Biochemist: One arginine on a strand of our target, a bacterial YlxR domain-containing protein, has both a glutamate and another arginine of our antibody Fv close by. Let's see its surroundings.

The target sequence: MKGKKKSPLRKCVITNDMKPKKELIRIVRTPEGEVLLDHTSKKSGRGAYISSDQSVIEEAKKKNTLARHLKVDIPEQLYEELLLEANKGNKS

The starting binder: VH: QVQLVQSGAEVKKPGSSVKVSCKASGGNFRDYEHHWVRQAPGQGLEWMGEISLLLGSTDYNQRFKGRVTITADESTSTAYMELSSLRSEDTAVYYCARLYLAPDGEVTVIWGQGTLVTVSS VL: DIVMTQTPLSLSVTPGQPASISCRSSQSLGKSQAKYGIHWYLQKPGQSPQLLIYELSNRASGVPDRFSGSGSGTDFTLKISRVEAEDVGVYYCMQRGKPPLTFGQGTKLEIK

Structure prediction before any mutation:
């Protein structure tokens, strides 16, 4: 990896692919135990990144991978929010 | 396949700092949670904190209240733990441990060999 | 902080006999906190700890099937169906469901 290191990369916890943060959605479990999307990348708590991609989000739901990384039950509404967020970037 | 090799034993005076290194051989350094755990003589295990390049986060046991700094250098595949303001009660073996949660759900944890830090007056 | 309390603190077992180690958390762990957050470690004499059971009940790679883990809420158990000489050491439960990560005080297993 000798390319430019100025792009902050994070791993999608579903695919294991390294991606720029702008291609990912951060989900956080707050210290209070609430699970939500973190548009700022600065919310306190345990976070995970997932690709902003419908098929990846559906895979995460099927395998329950976010719950394993965040150690909390993932409400169904969160997956709906993730799908909506992924669609905002997909205008083609 | 991943091996963790820690820096050697150290003897330190009270009030000083120690920085222990943990070098990985093999594997993708960014894939892991890097944990530090210490064990005082004759005692159990105490978690000090972690850094995760995967999650982009650092977390500390508040018991140490700012005395611990955990960092990572991806270019050398090395994690570091620095403990400042050393006291005799900090005499312990310091372990690094590396946790990997595979996409298929398997968990592996690899431990370094431990680094004895002795704090003596 | 969640305190993990192990019982017994010491076990002396005849080879071939079963052993059971209890670990109790000071707070009830939620379903996902327990499922994904409970690990068991063995520290053999003179060695670093090694993972035995991850995420409540899964054996780590290379761990014999005589080891099993279970539990929920506040109560977690490690069982060894037939103790062997190589099983000597100190067993630690650990929770990573709610930071800070905390270990039990350890259970020393010896051969009688």
């Amino acid at each position: 990896m000798k390319g430019k290191k100025k792009s902050p990369l994070r791993k999608c916890v579903i695919t294991n692919d390294m991606k720029p943060k702008k291609e990912l959605i951060r989900i956080v479990r707050t210290p209070e135990g609430e699970v939500l999307l973190d548009h700022t990348s600065k919310k306190s708590g345990r976070g995970a990144y997932i690709s902003s991609d419908q098929s990846v989000i559906e895979e995460a739901k099927k395998k329950n991978t976010l719950a394993r990384h965040l150690k909390v039950d993932i409400p169904e509404q969160l997956y709906e929010e993730l799908l909506l967020e992924a669609n905002k970037g997909n205008k083609s | 396949q991943v091996q963790l090799v820690q820096s050697g034993a150290e003897v330190k005076k009270p009030g000083s700092s120690v920085k222990v290194s943990c070098k990985a051989s093999g594997g993708n350094f960014r894939d892991y949670e890097h944990h530090w755990v210490r064990q005082a003589p004759g005692q159990g295990l105490e978690w000090m904190g972690e850094i995760s390049l995967l999650l982009g986060s650092t977390d500390y046991n508040q018991r140490f209240k700012g005395r611990v700094t955990i960092t990572a250098d991806e270019s050398t595949s090395t994690a570091y733990m620095e403990l400042s303001s050393l006291r005799s009660e900090d005499t312990a073996v310091y372990y690094c441990a590396r946790l990997y949660l595979a996409p298929d759900g398997e968990v592996t944890v690899i431990w370094g060999q431990g680094t004895l830090v002795t704090v003596s007056s | 902080d969640i305190v993990m309390t192990q019982t017994p603190l010491s076990l002396s077992v005849t080879p071939g006999q079963p052993a059971s180690i209890s670990c109790r958390s000071s707070q009830s762990l939620g379903k996902s906190q327990a499922k994904y957050g409970i690990h068991w470690y063995l520290q053999k004499p003179g060695q670093s700890p090694q993972l035995l059971i991850y995420e409540l009940s899964n054996r780590a790679s290379g761990v014999p099937d005589r080891f099993s883990g279970s539990g929920s809420g506040t109560d977690f158990t490690l069982k060894i169906s037939r103790v062997e000489a190589e099983d000597v050491g100190v067993y630690y439960c650990m929770q990573r469901g709610k930071p800070p990560l905390t270990f039990g005080q350890g259970t020393k297993l010896e051969i009688k």

Structural biologist: That is Arg46. Numbering is sequential along each chain; binder residues carry VH or VL, and all others are the target's. The structures and effects I describe are computed predictions, and real binding may differ.

Arg46 forms a salt bridge with VH Glu33 and lies near VL Arg96. Elsewhere on this basic surface, Lys11 pairs with VH Asp31 and Arg68 with VL Glu55.

Biochemist: Are VH L54R and VH L101V together expected to increase affinity?

Structural biologist: No, a decrease is expected. In the starting design, VH Leu54 in CDR-H2 rests against Lys11, and VH Leu101 in CDR-H3 against Arg68 and His69. The variant cannot be placed reliably, so its contacts are unknown. Arginine might repel Lys11, and valine might be too short. The start remains our parent sequence, the best so far, against which each variant is judged.

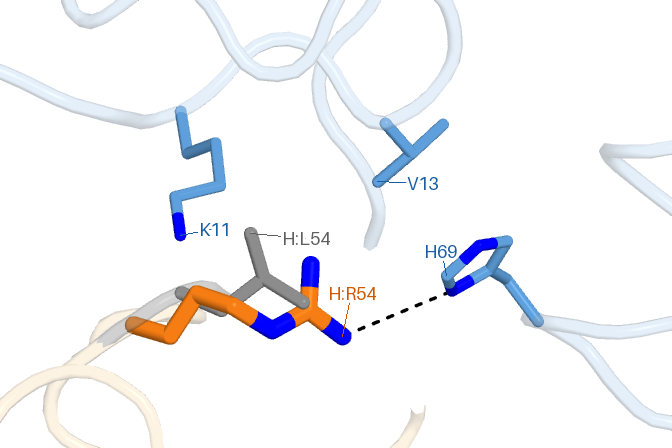
VH L54R near Lys11, Val13 and His69, with the old side chain gray, the new one orange and target residues blue. Each close-up shows one of several predicted models, with close polar atoms joined by dashes; some don't hold up in repeat predictions, and the text doesn't count them.

Biochemist: With VH G56D, would the binder hold the target more firmly?

Structural biologist: Yes, more firmly, by the prediction. The CDR-H2 glycine only grazes Arg10, whereas aspartate forms a salt bridge with it. VH Glu50 also gains a bridge to Arg46. Pairing these positive charges plausibly explains the gain, and this becomes the parent sequence.

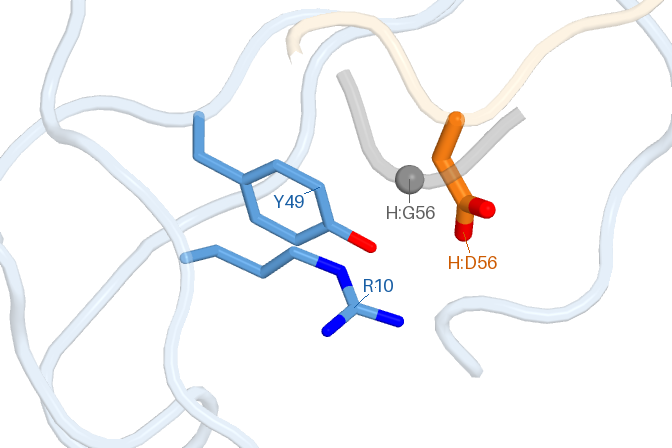
VH G56D with Arg10 and Tyr49.

Biochemist: Tell me whether VH L55A with VH Y100R leaves binding better or worse.

Structural biologist: Better, as modelled. VH Leu55 lies against Arg46, Gly47 and Ala48, with a backbone hydrogen bond to Gly47. Alanine trades these for a bond from its backbone to Arg26, and VL Ser32 gains a backbone hydrogen bond with Asp73. Neither residue at VH 100 makes a lasting contact. I can't divide the credit, and both mutations are carried forward.

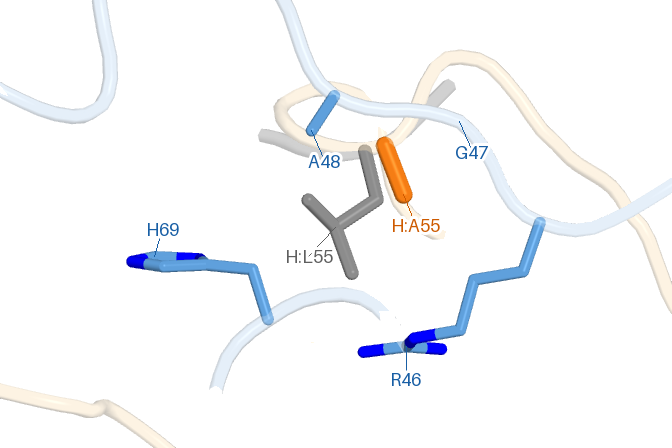
VH L55A beside Arg46, Gly47, Ala48 and His69.

Biochemist: Should we expect higher affinity from VH L53G plus VL E55F?

Structural biologist: No, no change is expected. VH Leu53 only brushes Arg10, so glycine has little to lose. In CDR-L2, phenylalanine replaces the salt bridge to Arg68 with packing, while VH Arg30 settles against Arg10 and Met18. The gains may offset the losses. The parent sequence stays.

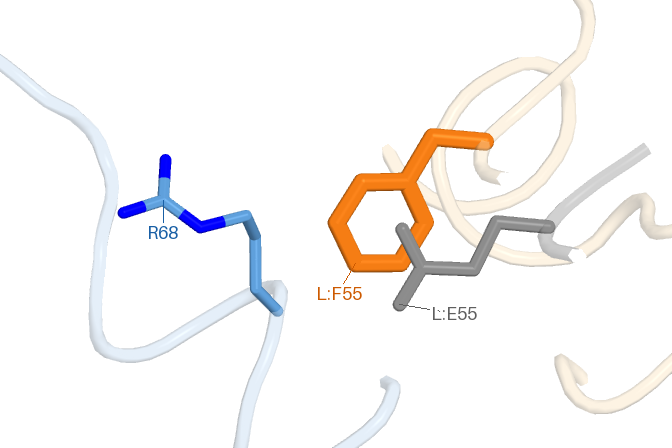
VL E55F beside Arg68.

Biochemist: Would VH L101M give a firmer hold?

Structural biologist: No, the predicted hold is about the same. Methionine covers Arg68 and His69 as leucine does, which seems reasonable for a similarly sized hydrophobic residue. Extra packing of VH Ala55 on Gly47 and VH Asp56 on Arg10 brings no evident benefit, and leucine stays.

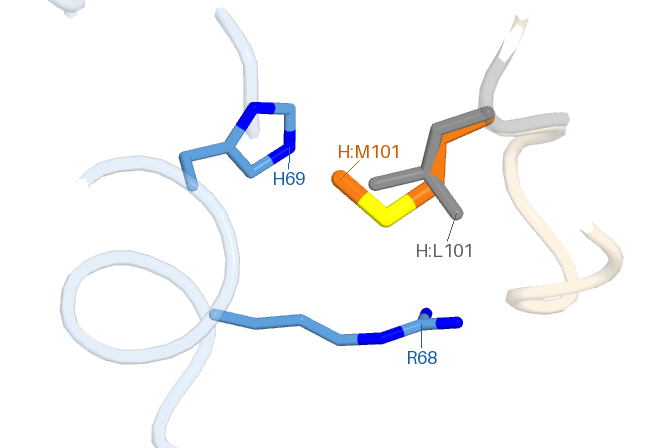
VH L101M with Arg68 and His69.

Biochemist: Is binding better or worse with VH A55D and VH A102G?

Structural biologist: Better, in the prediction. Where alanine offers Arg26 only a backbone hydrogen bond, VH Asp55 forms a salt bridge, bonds to the Gly47 backbone and nestles against Gly47 and Tyr49. VH Glu33 and VH Ser52 gain packing on Arg46, though VH Asp56 loses a hydrogen bond to Tyr49. VH 102 has no steady contact either way, so aspartate is the likelier contributor, but both mutations enter the parent sequence.

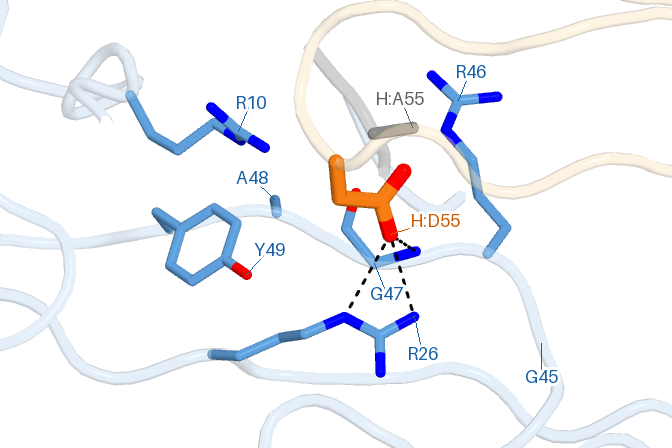
VH A55D among Arg10, Arg26, Gly47 and Tyr49.

Biochemist: Is restoring leucine, VH D55L, expected to raise affinity?

Structural biologist: No, it is expected to lower it. Leucine contacts Arg46, Gly47, Ala48 and His69 and bonds backbone to backbone with Gly47, but the Arg26 salt bridge disappears. VH Asp56 regains its bond to Tyr49, apparently without making up the difference. This single mutation suggests that charge pairing suits the spot better than hydrophobic bulk. We keep aspartate.

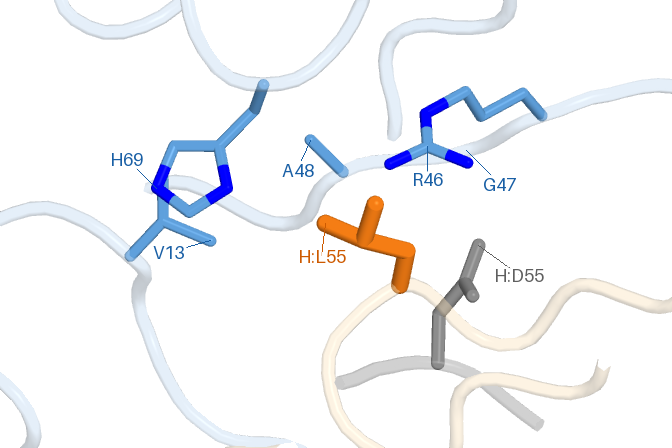
VH D55L near Arg46, Gly47, Ala48 and His69, with the old binder laid onto the new pose.

Biochemist: Would the binder grip more firmly with VH S57E?

Structural biologist: No, less firmly, as computed. Serine lightly touches Arg26 and the stretch from Gly45 to Gly47. Glutamate bridges to Arg26, but VH Glu33 and VH Ser52 lose their packing on Arg46, and VH Gly105 its hydrogen bond to Arg68. Arg26 already has a partner in VH Asp55, so a second acid may disturb more than it adds. Serine stays.

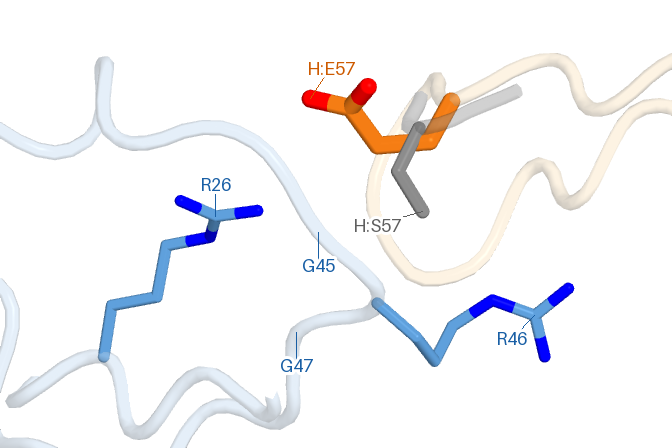
VH S57E with Arg26, Gly45, Arg46 and Gly47.

Biochemist: And VH D55N with VL Q33D: better or worse?

Structural biologist: Far worse, by the prediction. Asparagine lacks the charge that pairs VH Asp55 with Arg26, while VL Gln33 in CDR-L1 has only a glancing contact with Lys71 to lose. I suspect the missing charge, but no dependable arrangement emerges for this variant, and either mutation could contribute. Neither is kept.

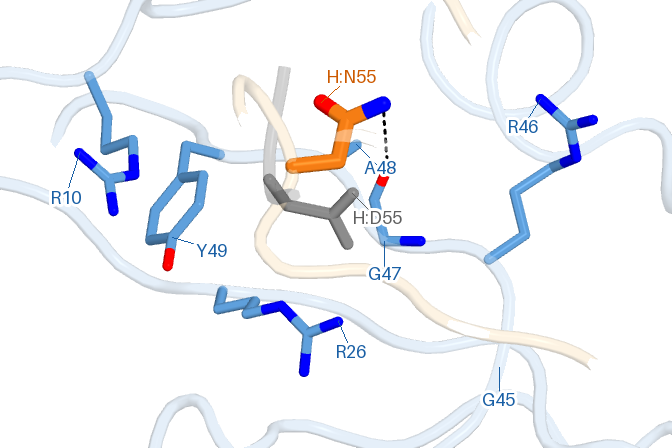
VH D55N near Arg10, Arg26, Gly47 and Tyr49.

Biochemist: Is VH G105D expected to increase affinity?

Structural biologist: No, it is expected to stay level. This CDR-H3 position bonds to Arg68 through its backbone, which aspartate does too, without adding a salt bridge. VH Gly102 gains a backbone bond to Arg68, while VH Pro103 loses its packing on Asn16. The parent sequence is unchanged.

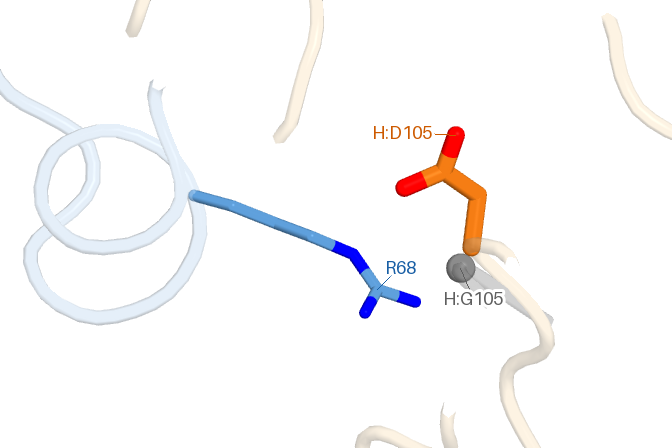
VH G105D beside Arg68.

Biochemist: If we went back to glycine with VH D56G, would the hold be firmer?

Structural biologist: No, the modelled hold is far weaker. The Arg10 salt bridge vanishes, and glycine makes no stable contact in its place. Packing of VH Ser52 on Arg46 and VH Pro103 on Asn16 also goes. Single mutations in both directions now support this aspartate, so it stays.

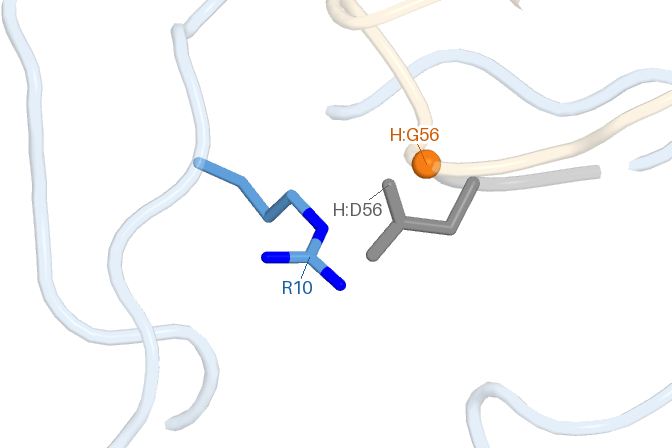
VH D56G beside Arg10.

Biochemist: Does VH R30S with VH S57H leave binding better or worse?

Structural biologist: Worse, as predicted. Serine in CDR-H1 removes a positive charge near Arg10, but also the arginine's packing against Arg10 and Met18. Histidine presses on Gly45 and Arg46, which VH Ser57 hardly reaches, and VH Asp55 loses its bridge to Arg26. As with glutamate, a larger residue at VH 57 may unsettle its neighbours, although this pair doesn't isolate that. Both are dropped.

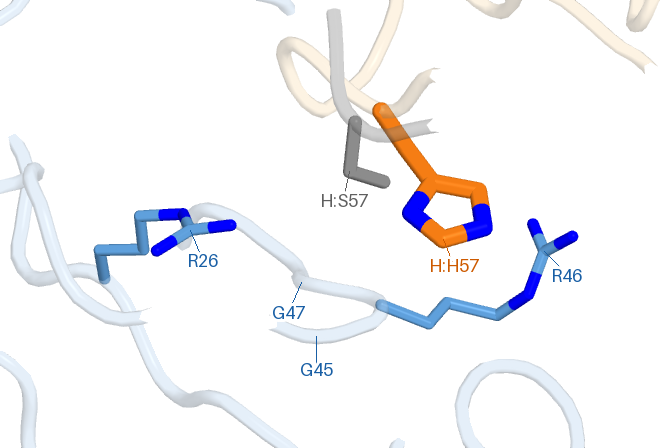
VH S57H with Arg26, Gly45, Arg46 and Gly47.

Biochemist: Should VH D55G together with VH D56L raise affinity?

Structural biologist: No, a large decrease is expected. Glycine keeps only a backbone hydrogen bond to Arg26, and leucine lies against Arg10 without balancing its charge. Both arginines are still contacted, but both salt bridges are gone, which probably explains the drop. The aspartates remain.

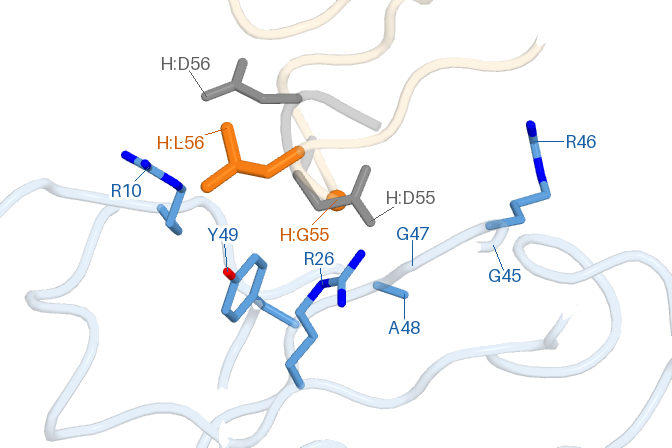
VH D55G and VH D56L among Arg10, Arg26, Gly47 and Tyr49.

Biochemist: Would a binder carrying VH D55E and VH P103S hold on more firmly?

Structural biologist: No, much less firmly in the prediction. Glutamate still touches Gly47, but bridges to Arg46 instead of Arg26 and loses the hydrogen bond to the Gly47 backbone. Serine only skims Asn16, where proline packs. Side-chain length may matter as well as charge at VH 55, though losing proline could share the blame. Neither is carried forward.

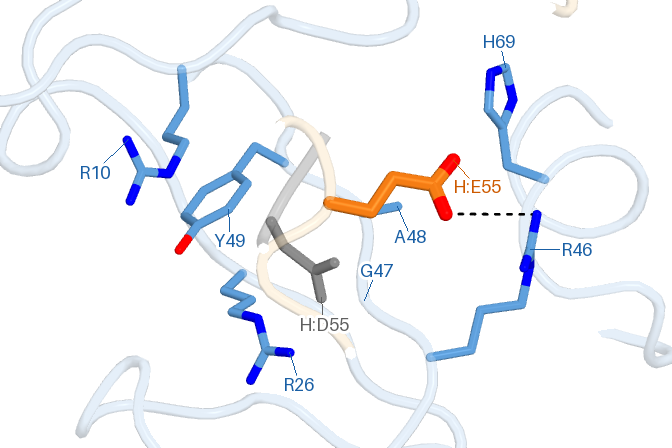
VH D55E near Arg26, Arg46, Gly47 and Tyr49.

Biochemist: Tell me how VH D55H with VH L101N compares with the parent sequence.

Structural biologist: Predicted binding is worse. Histidine hydrogen-bonds to Arg46 and Gly47 and leans on Arg46 and His69, but gives up the Arg26 salt bridge. Asparagine scarcely meets Arg68 and His69, which leucine covers. New contacts from VH Asp56 to Arg26 and Tyr49 seem unable to compensate, so the variant is set aside.

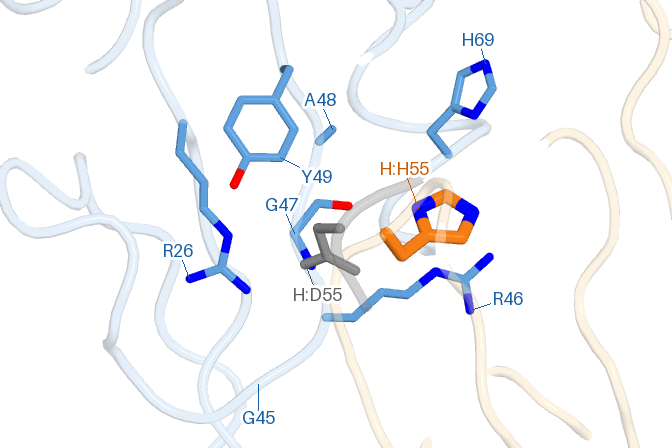
VH D55H with Arg26, Arg46, Gly47 and His69.

Biochemist: Is an increase in affinity expected from VH D31W plus VH L101E?

Structural biologist: No, a decrease is expected. Tryptophan exchanges the Lys11 salt bridge for packing on Lys11 and Met18. Glutamate replaces leucine's packing with bridges to Arg46 and Lys71 and a hydrogen bond to His69. Meanwhile VH Glu50 loses its own bridge to Arg46, so the new acid may partly displace an existing partner. We keep neither.

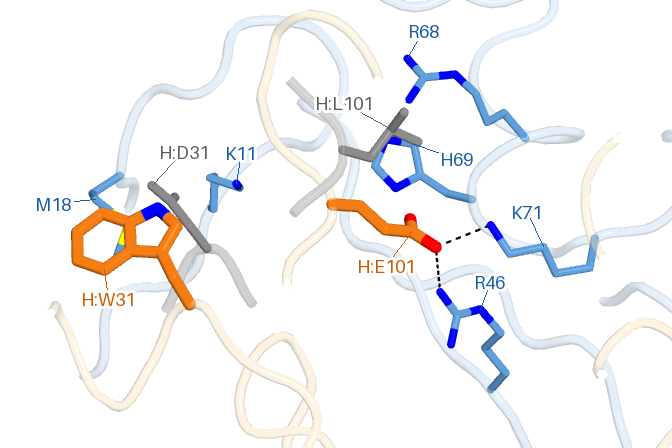
VH L101E and VH D31W with Lys11, Met18, Arg46, Arg68, His69 and Lys71.

Biochemist: On the light chain, would VL L101D make the hold firmer?

Structural biologist: Yes, firmer, as computed. The contacts don't explain it: neither residue at this CDR-L3 position touches the target steadily, and VH Glu33, VH Ser52 and VH Pro103 lose packing. Longer-range attraction to the basic surface is one possibility. Those packing losses also appear in poorer variants, so they alone probably don't decide an outcome. This mutation joins the parent sequence.

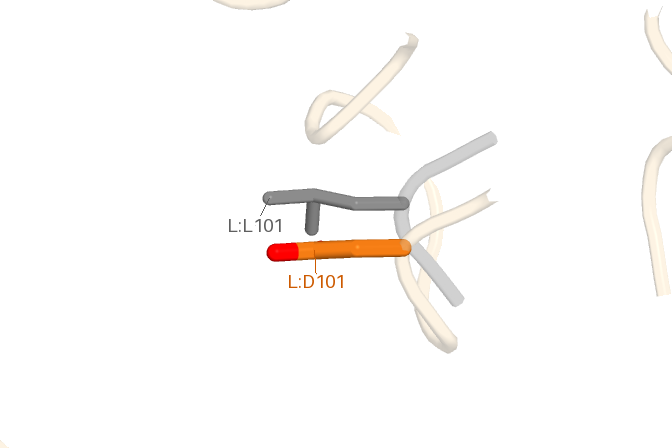
VL L101D, with no target residue close enough to be drawn.

Biochemist: Does VL R96N leave binding better or worse?

Structural biologist: Neither; predicted binding looks about equal. Asparagine in CDR-L3 removes the positive charge near Arg46 and Lys71 and still rests on Lys71. That apparent repulsion seems to cost little, and arginine stays.

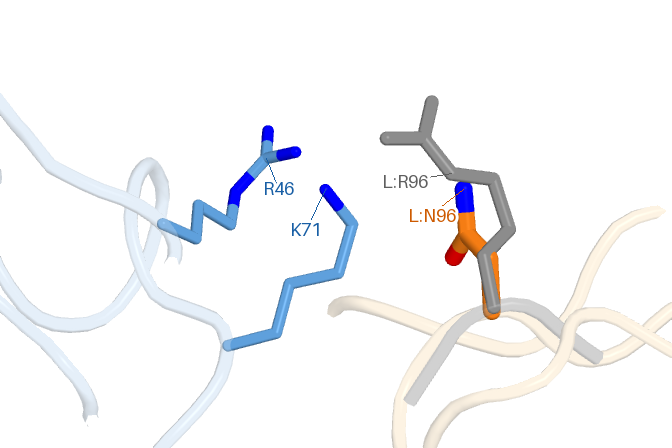
VL R96N beside Arg46 and Lys71.

Biochemist: Which design comes out best overall?

Structural biologist: The one carrying VH L55D, VH G56D, VH Y100R, VH A102G and VL L101D. It is predicted to bind far better than the start, with moderate confidence in its interface.

Its sequence: VH: QVQLVQSGAEVKKPGSSVKVSCKASGGNFRDYEHHWVRQAPGQGLEWMGEISLLDDSTDYNQRFKGRVTITADESTSTAYMELSSLRSEDTAVYYCARLRLGPDGEVTVIWGQGTLVTVSS VL: DIVMTQTPLSLSVTPGQPASISCRSSQSLGKSQAKYGIHWYLQKPGQSPQLLIYELSNRASGVPDRFSGSGSGTDFTLKISRVEAEDVGVYYCMQRGKPPDTFGQGTKLEIK

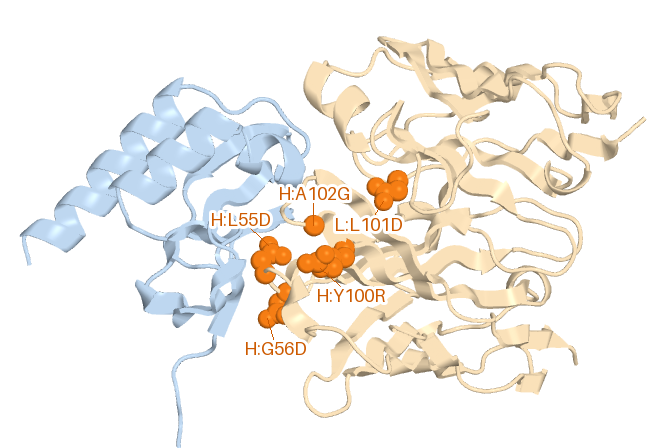
The whole final complex, target pale blue and binder pale orange, with side chains that differ from the start as orange spheres.

Biochemist: So what does this target want from a binder?

Structural biologist: The predictions favor well-placed acids, above all aspartates at VH 55, for Arg26 and the Gly47 backbone, and at VH 56, for Arg10. Around them, VH Asp31 pairs with Lys11, and VH Glu33 and VH Glu50 with Arg46. Aspartate is also favored at VL 101, without a direct contact.

Against Arg68 and His69, they favor leucine or methionine at VH 101, supported by CDR-H3 backbone hydrogen bonds to Arg68. VL Glu55 bridges to that arginine too, though phenylalanine appears tolerated.

They argue against replacing either CDR-H2 aspartate or enlarging VH Ser57 and, less certainly since those mutations come paired, against short or polar residues at VH 101. Even on this basic surface, adding an acid beside an arginine that already has a partner brings no predicted gain.